A glutamate set among the mostly hydrophobic side chains of a helix is the landmark of this site on the HigA2-like helix-turn-helix domain-containing protein. An exposed strand edge runs beside it, and the binder, a nanobody, spans both.

Target sequence: MSDEIYGSVWDALADTEQEAANLKARSALLFEIRKAVQGWGLSQEGAAKRLGLTRPRTNDLLRGKLAKFSLDALVNIAAAARLEIEIRVKDAA

Starting nanobody: QVQLQESGGGLVQPGGSLRLSCAASGDLSNIIASGWYRQSPGKQRELVATIILDAIVLHVYSVKGRFTISRENAKNAWYLQMNSLKPEDTGVYYCHAKKFRGPESWGQGTQVTVSS

Co-folded model of the target and the binder:
């Protein structure tokens, strides 16, 4: 199953502005986390150990299965990948 | 498609500062992340910092407190202010953009050299 198929399903379900914003934020976080983890050059088992995740969970992450990750989960995984998150409240234009 | 052009790189002494600029042009719709990556000699390209949806900044731990990313939407530009530079910050810095359910785009890179 490819990321495009799961992403298409999520597009069909993102009917409100709030749902679209959540989907976009999770998509960007997942993308950056995947790139960081892939850059380690580790096996799935090695990446799983470093992230503190199971191998199936790490596989879902690396395959980009967005529907399986809440925003809360992605924030926690980013921290495990030694990525820091800053929220900028005053950036509304 | 998005075209990205970096500027502001150069040679600087340890402890010094540089400000990188990225100018974006082309079809800029649906960009969800705007940021900077770097590549040191013999290493893979790594994330430095990115702004997601003008609200969420994600950065690698090694630049915390030293580098600040900002975006100027009116100019379709984003910047990396690099302070307290160290020799390990030496590398080619690439501006980067990612479209929602679309491709990522890269600049050609600008060299930053921090001489010991």

That glutamate is the target's Glu32, counting sequentially along each chain without any antibody numbering scheme. The binder's Tyr37 hydrogen-bonds to it, CDR2 pairs with the target strand from Glu84 to Arg88, and CDR3 lies against the helix. Every binding verdict here comes from a predicted score, and the structures are likewise computed, not measured. Each variant is built on and compared with the template, meaning the best design so far.

I56L+K98R gives a large predicted loss. In the template, the binder's Ile56 rests against target Ile87 and its Lys98 against target Phe31. Both swaps look conservative, yet the variant has no reliable pose. Altered branching or the broader arginine tip could be responsible.

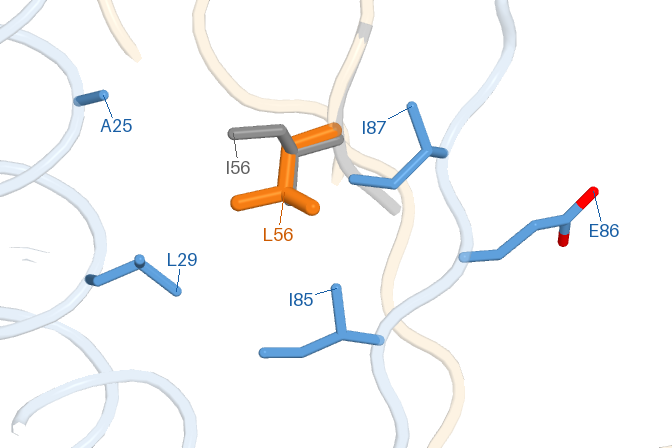
I56L on the template's pose, with the old side chain gray, the new one orange and target residues, including Leu29 and Ile87, blue. Only one of the repeated predictions is pictured each time, with dashes for its possible hydrogen bonds; the discussion ignores those that don't recur across predictions.

N30I+L58P+H59Y is far inferior by the score. Binder Asn30 only grazes target Lys24, but Leu58 nestles among the target's Leu29, Glu32, Leu83 and Ile85, and its neighbor His59 pairs backbones with target Glu84. The variant cannot be placed confidently. Proline suits strands poorly and may disrupt the pairing, though it is not tested alone.

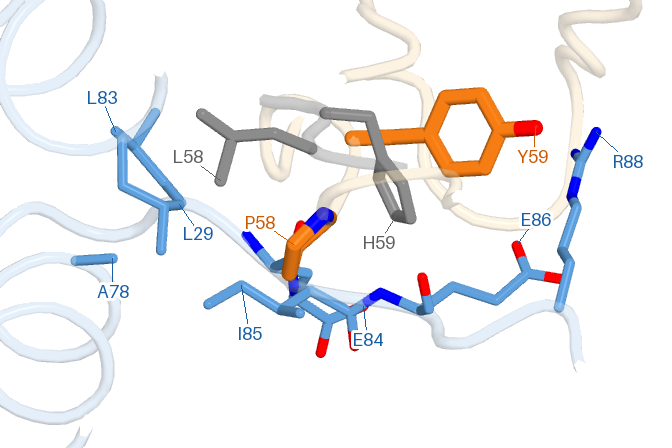
L58P+H59Y on the template's pose, beside target Leu29, Leu83, Glu84 and Ile85.

T50Y produces a large predicted loss. The binder's small Thr50, in CDR2, sits directly against target Glu32, and with tyrosine no convincing complex emerges. There is probably too little room for the ring.

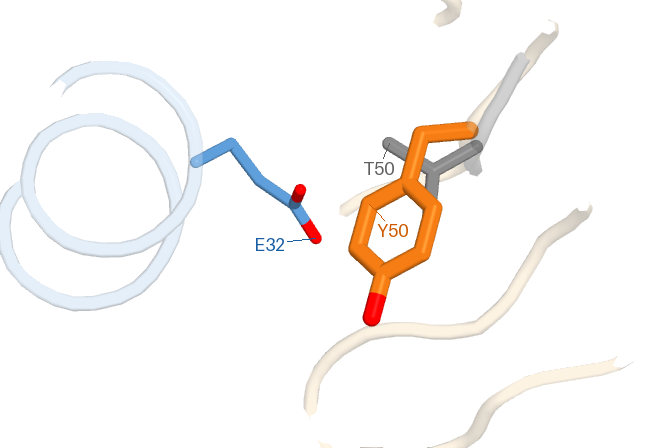
T50Y on the template's pose, next to target Glu32.

L28I+A33P is superior by the score and becomes the template. Binder position 28 has no consistent target contact with either side chain. Also in CDR1, Ala33 only brushes target Glu32, whereas proline settles against target Ala28, a contact the binder's Ile32 gives up. Framework Tyr61 also picks up target Arg82 and Leu83. A compact ring plausibly suits the flat surface around an alanine, but either swap may contribute.

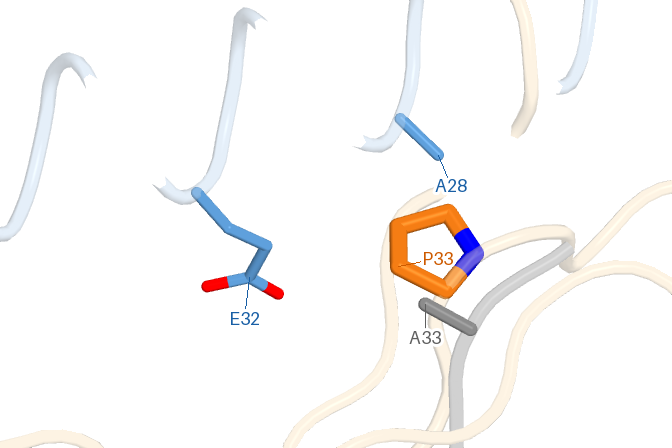
A33P beside target Ala28 and Glu32.

With P33Y+T50N+V57Q comes a large predicted loss. The binder's Pro33 and Thr50 had rested on target Ala28 and Glu32, while its Val57 paired backbones with target Glu86. No dependable pose remains. Crowding at the helix is one possible cause, and losing two strand-favoring, beta-branched residues is another.

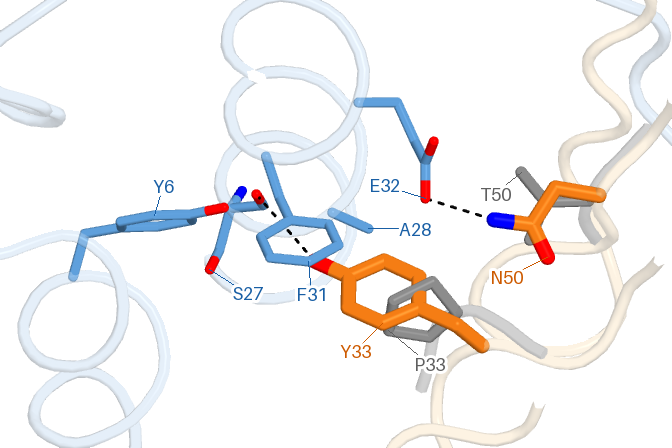
P33Y+T50N with target residues including Ala28, Phe31 and Glu32.

By the score, P33L+I56T+F100P is far inferior. It alters three nonpolar contacts: binder Pro33 with target Ala28, Ile56 with target Ile87, and Phe100 with target Leu23, Lys24 and Ser27. Threonine adds polarity and proline may reshape CDR3, but without a trustworthy pose these are guesses.

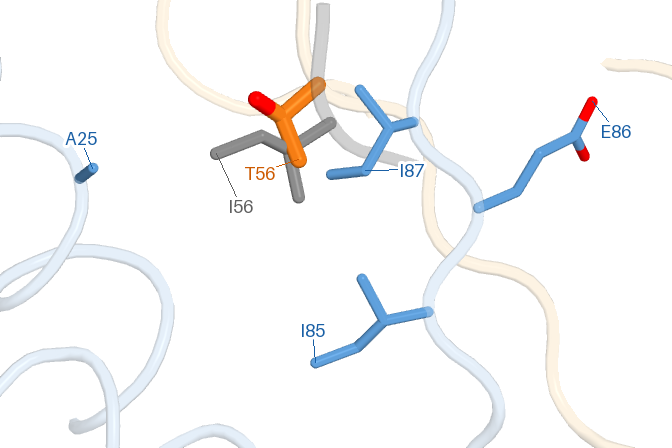
I56T on the template's pose, near target Ala25, Ile85 and Ile87.

H96N+F100L+E104R brings a predicted loss. In CDR3, Leu100 keeps target Lys24 and Ser27 but trades Leu23 for Ala28. The binder's Arg104 forms a salt bridge with target Glu32, replacing the one from Glu104 to target Lys35. Binder positions 96 and 104 both lose their packing against target Phe31, and Leu58 loses target Leu29. The new contacts apparently fail to compensate.

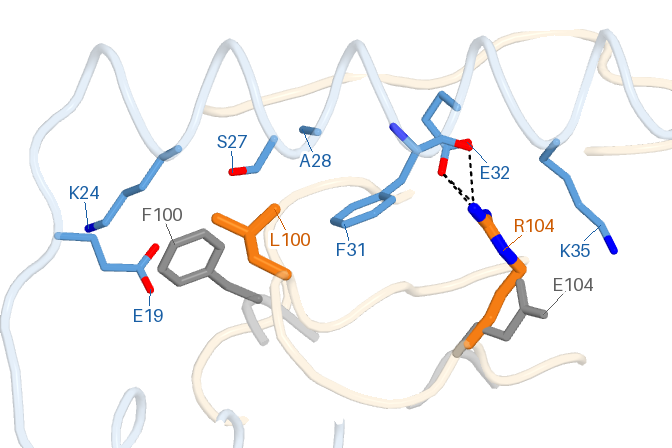
F100L+E104R, with the old binder laid onto the new pose, near target Lys24, Phe31, Glu32 and Lys35.

The prediction for P33Y+L58F+R101K is a large loss. Binder Arg101 hardly reaches target Leu23, so suspicion falls on the aromatic rings, one replacing the proline at target Ala28 and the other the leucine between target Leu29 and Leu83. Both may be too bulky, although no reliable pose is available to show it.

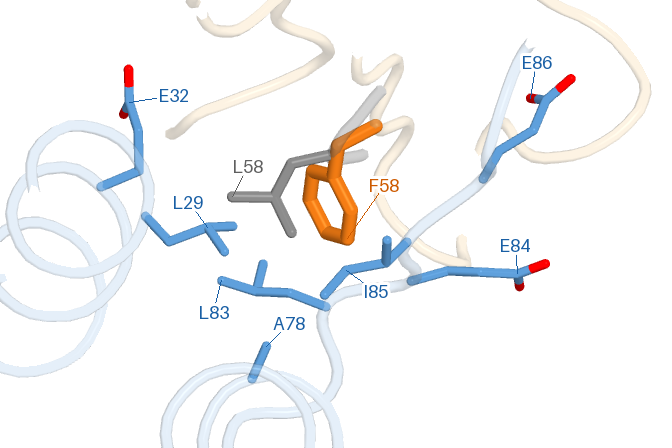
L58F on the template's pose, among target Leu29, Glu32, Leu83 and Ile85.

L53F+D54E+L58I is inferior by the score. The binder's Phe53 keeps leucine's contacts with target Ala21, Lys24 and Ala25, and Glu54 makes a salt bridge to target Lys90, which aspartate only skimmed. Binder Ile58, however, loses target Ile85. Branching nearer the backbone may fill this hydrophobic pocket less well.

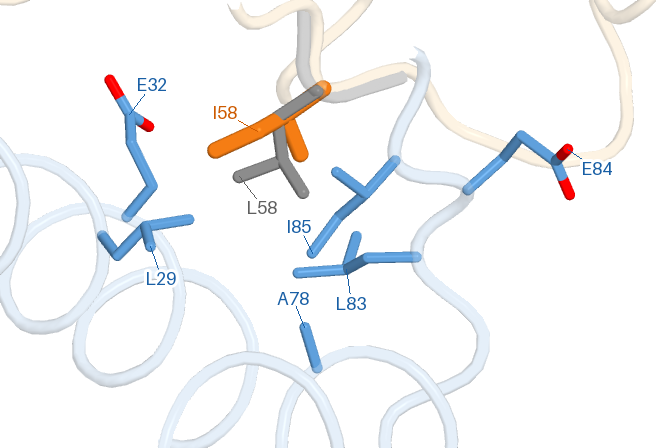
L58I among target Leu29, Glu32, Leu83 and Ile85.

P33L alone leaves the score about level, so proline stays. Leucine keeps target Ala28 and adds Phe31 and Glu32, while the binder's His96 loses target Phe31. Extra contacts need not mean better predicted binding. This also suggests that the loss with P33L+I56T+F100P involves the other swaps.

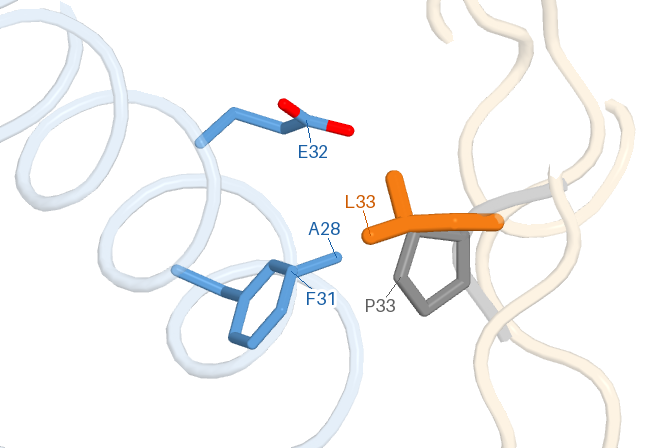
P33L beside target Ala28, Phe31 and Glu32.

I51T+D54N+L58I registers a predicted loss. Binder position 51 gives up a marginal touch on target Arg88, and position 54 still only skims target Lys90. Isoleucine at binder position 58 again misses target Ile85, which strengthens the case against it without isolating it.

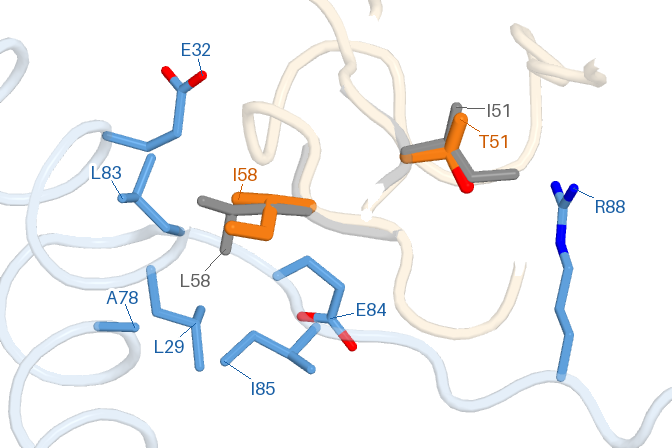
L58I+I51T with target residues including Leu29, Ile85 and Arg88.

L53F+I56L proves far inferior by the score. The nanobody adopts a different pose: its residue 53 leaves target Ala21, Lys24 and Ala25 for Ser27, Leu30, Phe31, Arg34 and Gly64, and its residue 56 leaves target Ile87 to graze Leu66. Every variant replacing binder Ile56 has fared badly, hinting that its shape helps seat CDR2, though it never changes alone.

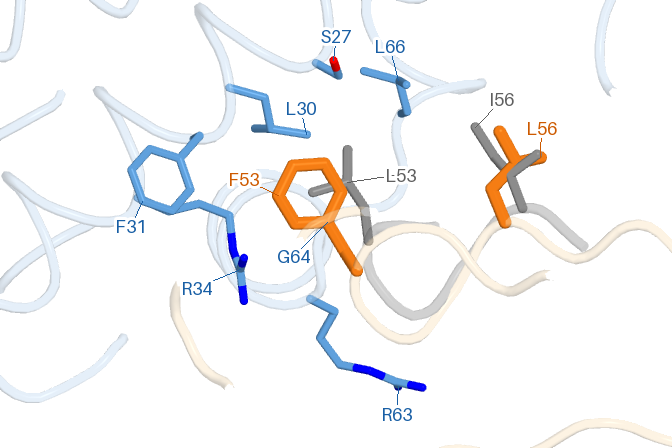
L53F+I56L, with the old binder laid onto the new pose, near target Leu30, Phe31, Arg34 and Leu66.

A55F yields a predicted gain and joins the template. The backbone hydrogen bond to target Arg88 persists, and the binder's Tyr37 gains packing against target Glu32. The new ring has no clear target partner, so the contacts do not readily explain the gain.

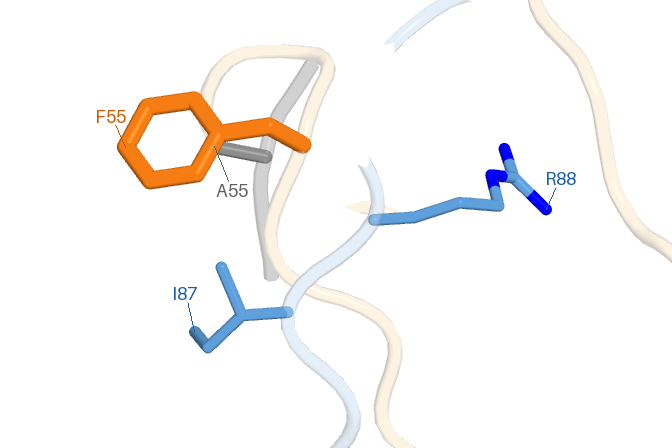
A55F beside target Ile87 and Arg88.

For P33W, the result is a large predicted loss. The binder's proline now fits against target Ala28 and Glu32, whereas tryptophan leaves no credible pose. Since leucine was tolerated, this spot seems to accept moderate bulk but not a large aromatic group.

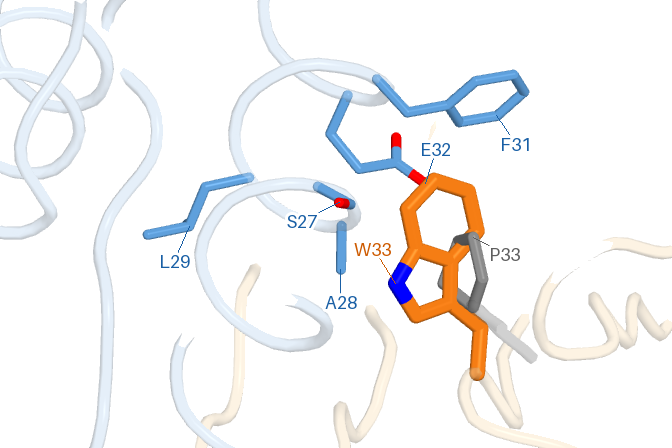
P33W with target residues including Ala28, Phe31 and Glu32.

I32E+T50I+L58M is superior by the score and is carried forward. The binder's Met58 keeps all of leucine's partners and adds target Ile33, suggesting that a longer, flexible chain fills the pocket better. Binder Ile50 rests on target Glu32 as threonine did, and binder His96 now hydrogen-bonds to that glutamate instead of touching target Phe31. The binder's own new Glu32 drops isoleucine's contact with target Lys24 and scarcely meets Ala28. No single swap can take the credit.

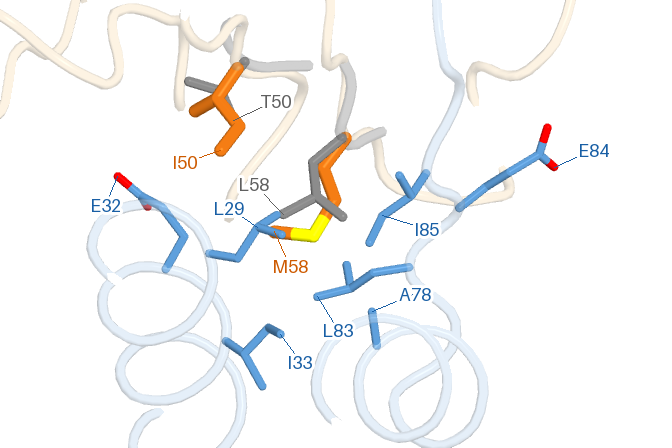
L58M+T50I among target Leu29, Glu32, Ile33, Leu83 and Ile85.

L53F+F55D+R101G leads to a large predicted loss. In the template, binder Leu53 touches target Ala21, Phe55 pairs backbones with target Arg88, and Arg101 just brushes target Leu23. The variant has no dependable pose. Aspartate might seem a match for the target arginine, but that bond uses the backbone, and aspartate generally favors strands less. The cause remains unresolved.

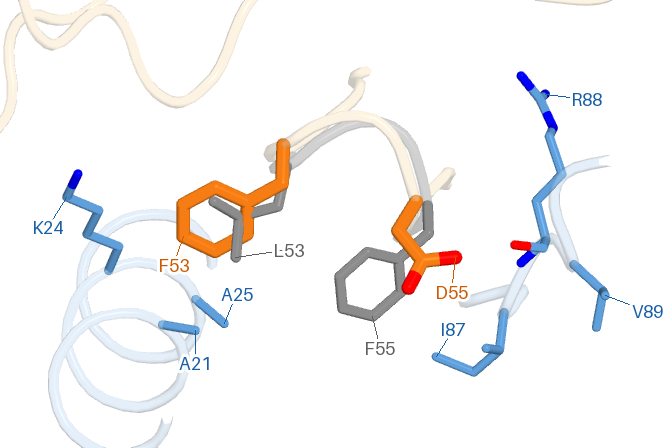
L53F+F55D on the template's pose, near target Ala21, Lys24, Ile87 and Arg88.

The best design overall carries L28I+I32E+A33P+T50I+A55F+L58M. It is far superior to the start by the score, and its interface is confidently predicted.

Final nanobody: QVQLQESGGGLVQPGGSLRLSCAASGDISNIEPSGWYRQSPGKQRELVAIIILDFIVMHVYSVKGRFTISRENAKNAWYLQMNSLKPEDTGVYYCHAKKFRGPESWGQGTQVTVSS

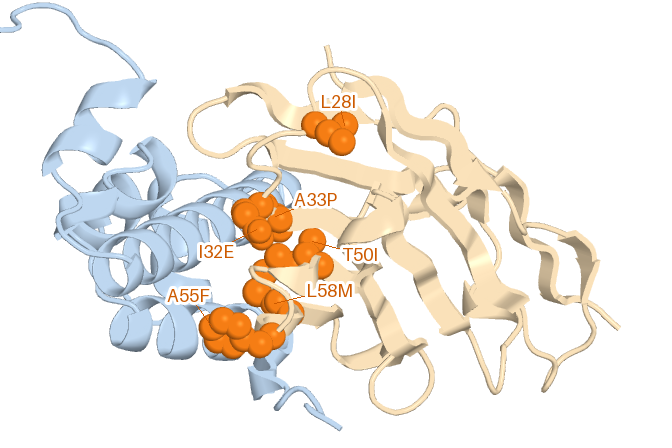
The final complex, with the target pale blue, the binder pale orange and side chains that differ from the start as orange spheres.

For this target, the predictions favor a CDR2 strand whose positions 55, 57 and 59 pair backbones with target Arg88, Glu86 and Glu84, with phenylalanine preferred over alanine at 55 and isoleucine retained at 56. Binder position 58 appears to need a hydrophobic chain that reaches target Ile85, such as methionine or leucine. Around target Glu32, they favor modest side chains at binder positions 33 (proline or leucine) and 50 (isoleucine or threonine), with hydrogen bonds from the binder's Tyr37 and His96. The best model also keeps binder Phe100 on the helix, plus salt bridges from Lys64 to target Glu84 and from Glu104 to target Lys35. The clearest things to avoid in the binder are tryptophan at 33 and tyrosine at 50. On the weaker evidence of combined swaps, the predictions also disfavor tyrosine at 33, replacing Ile56, and proline, phenylalanine or isoleucine at 58.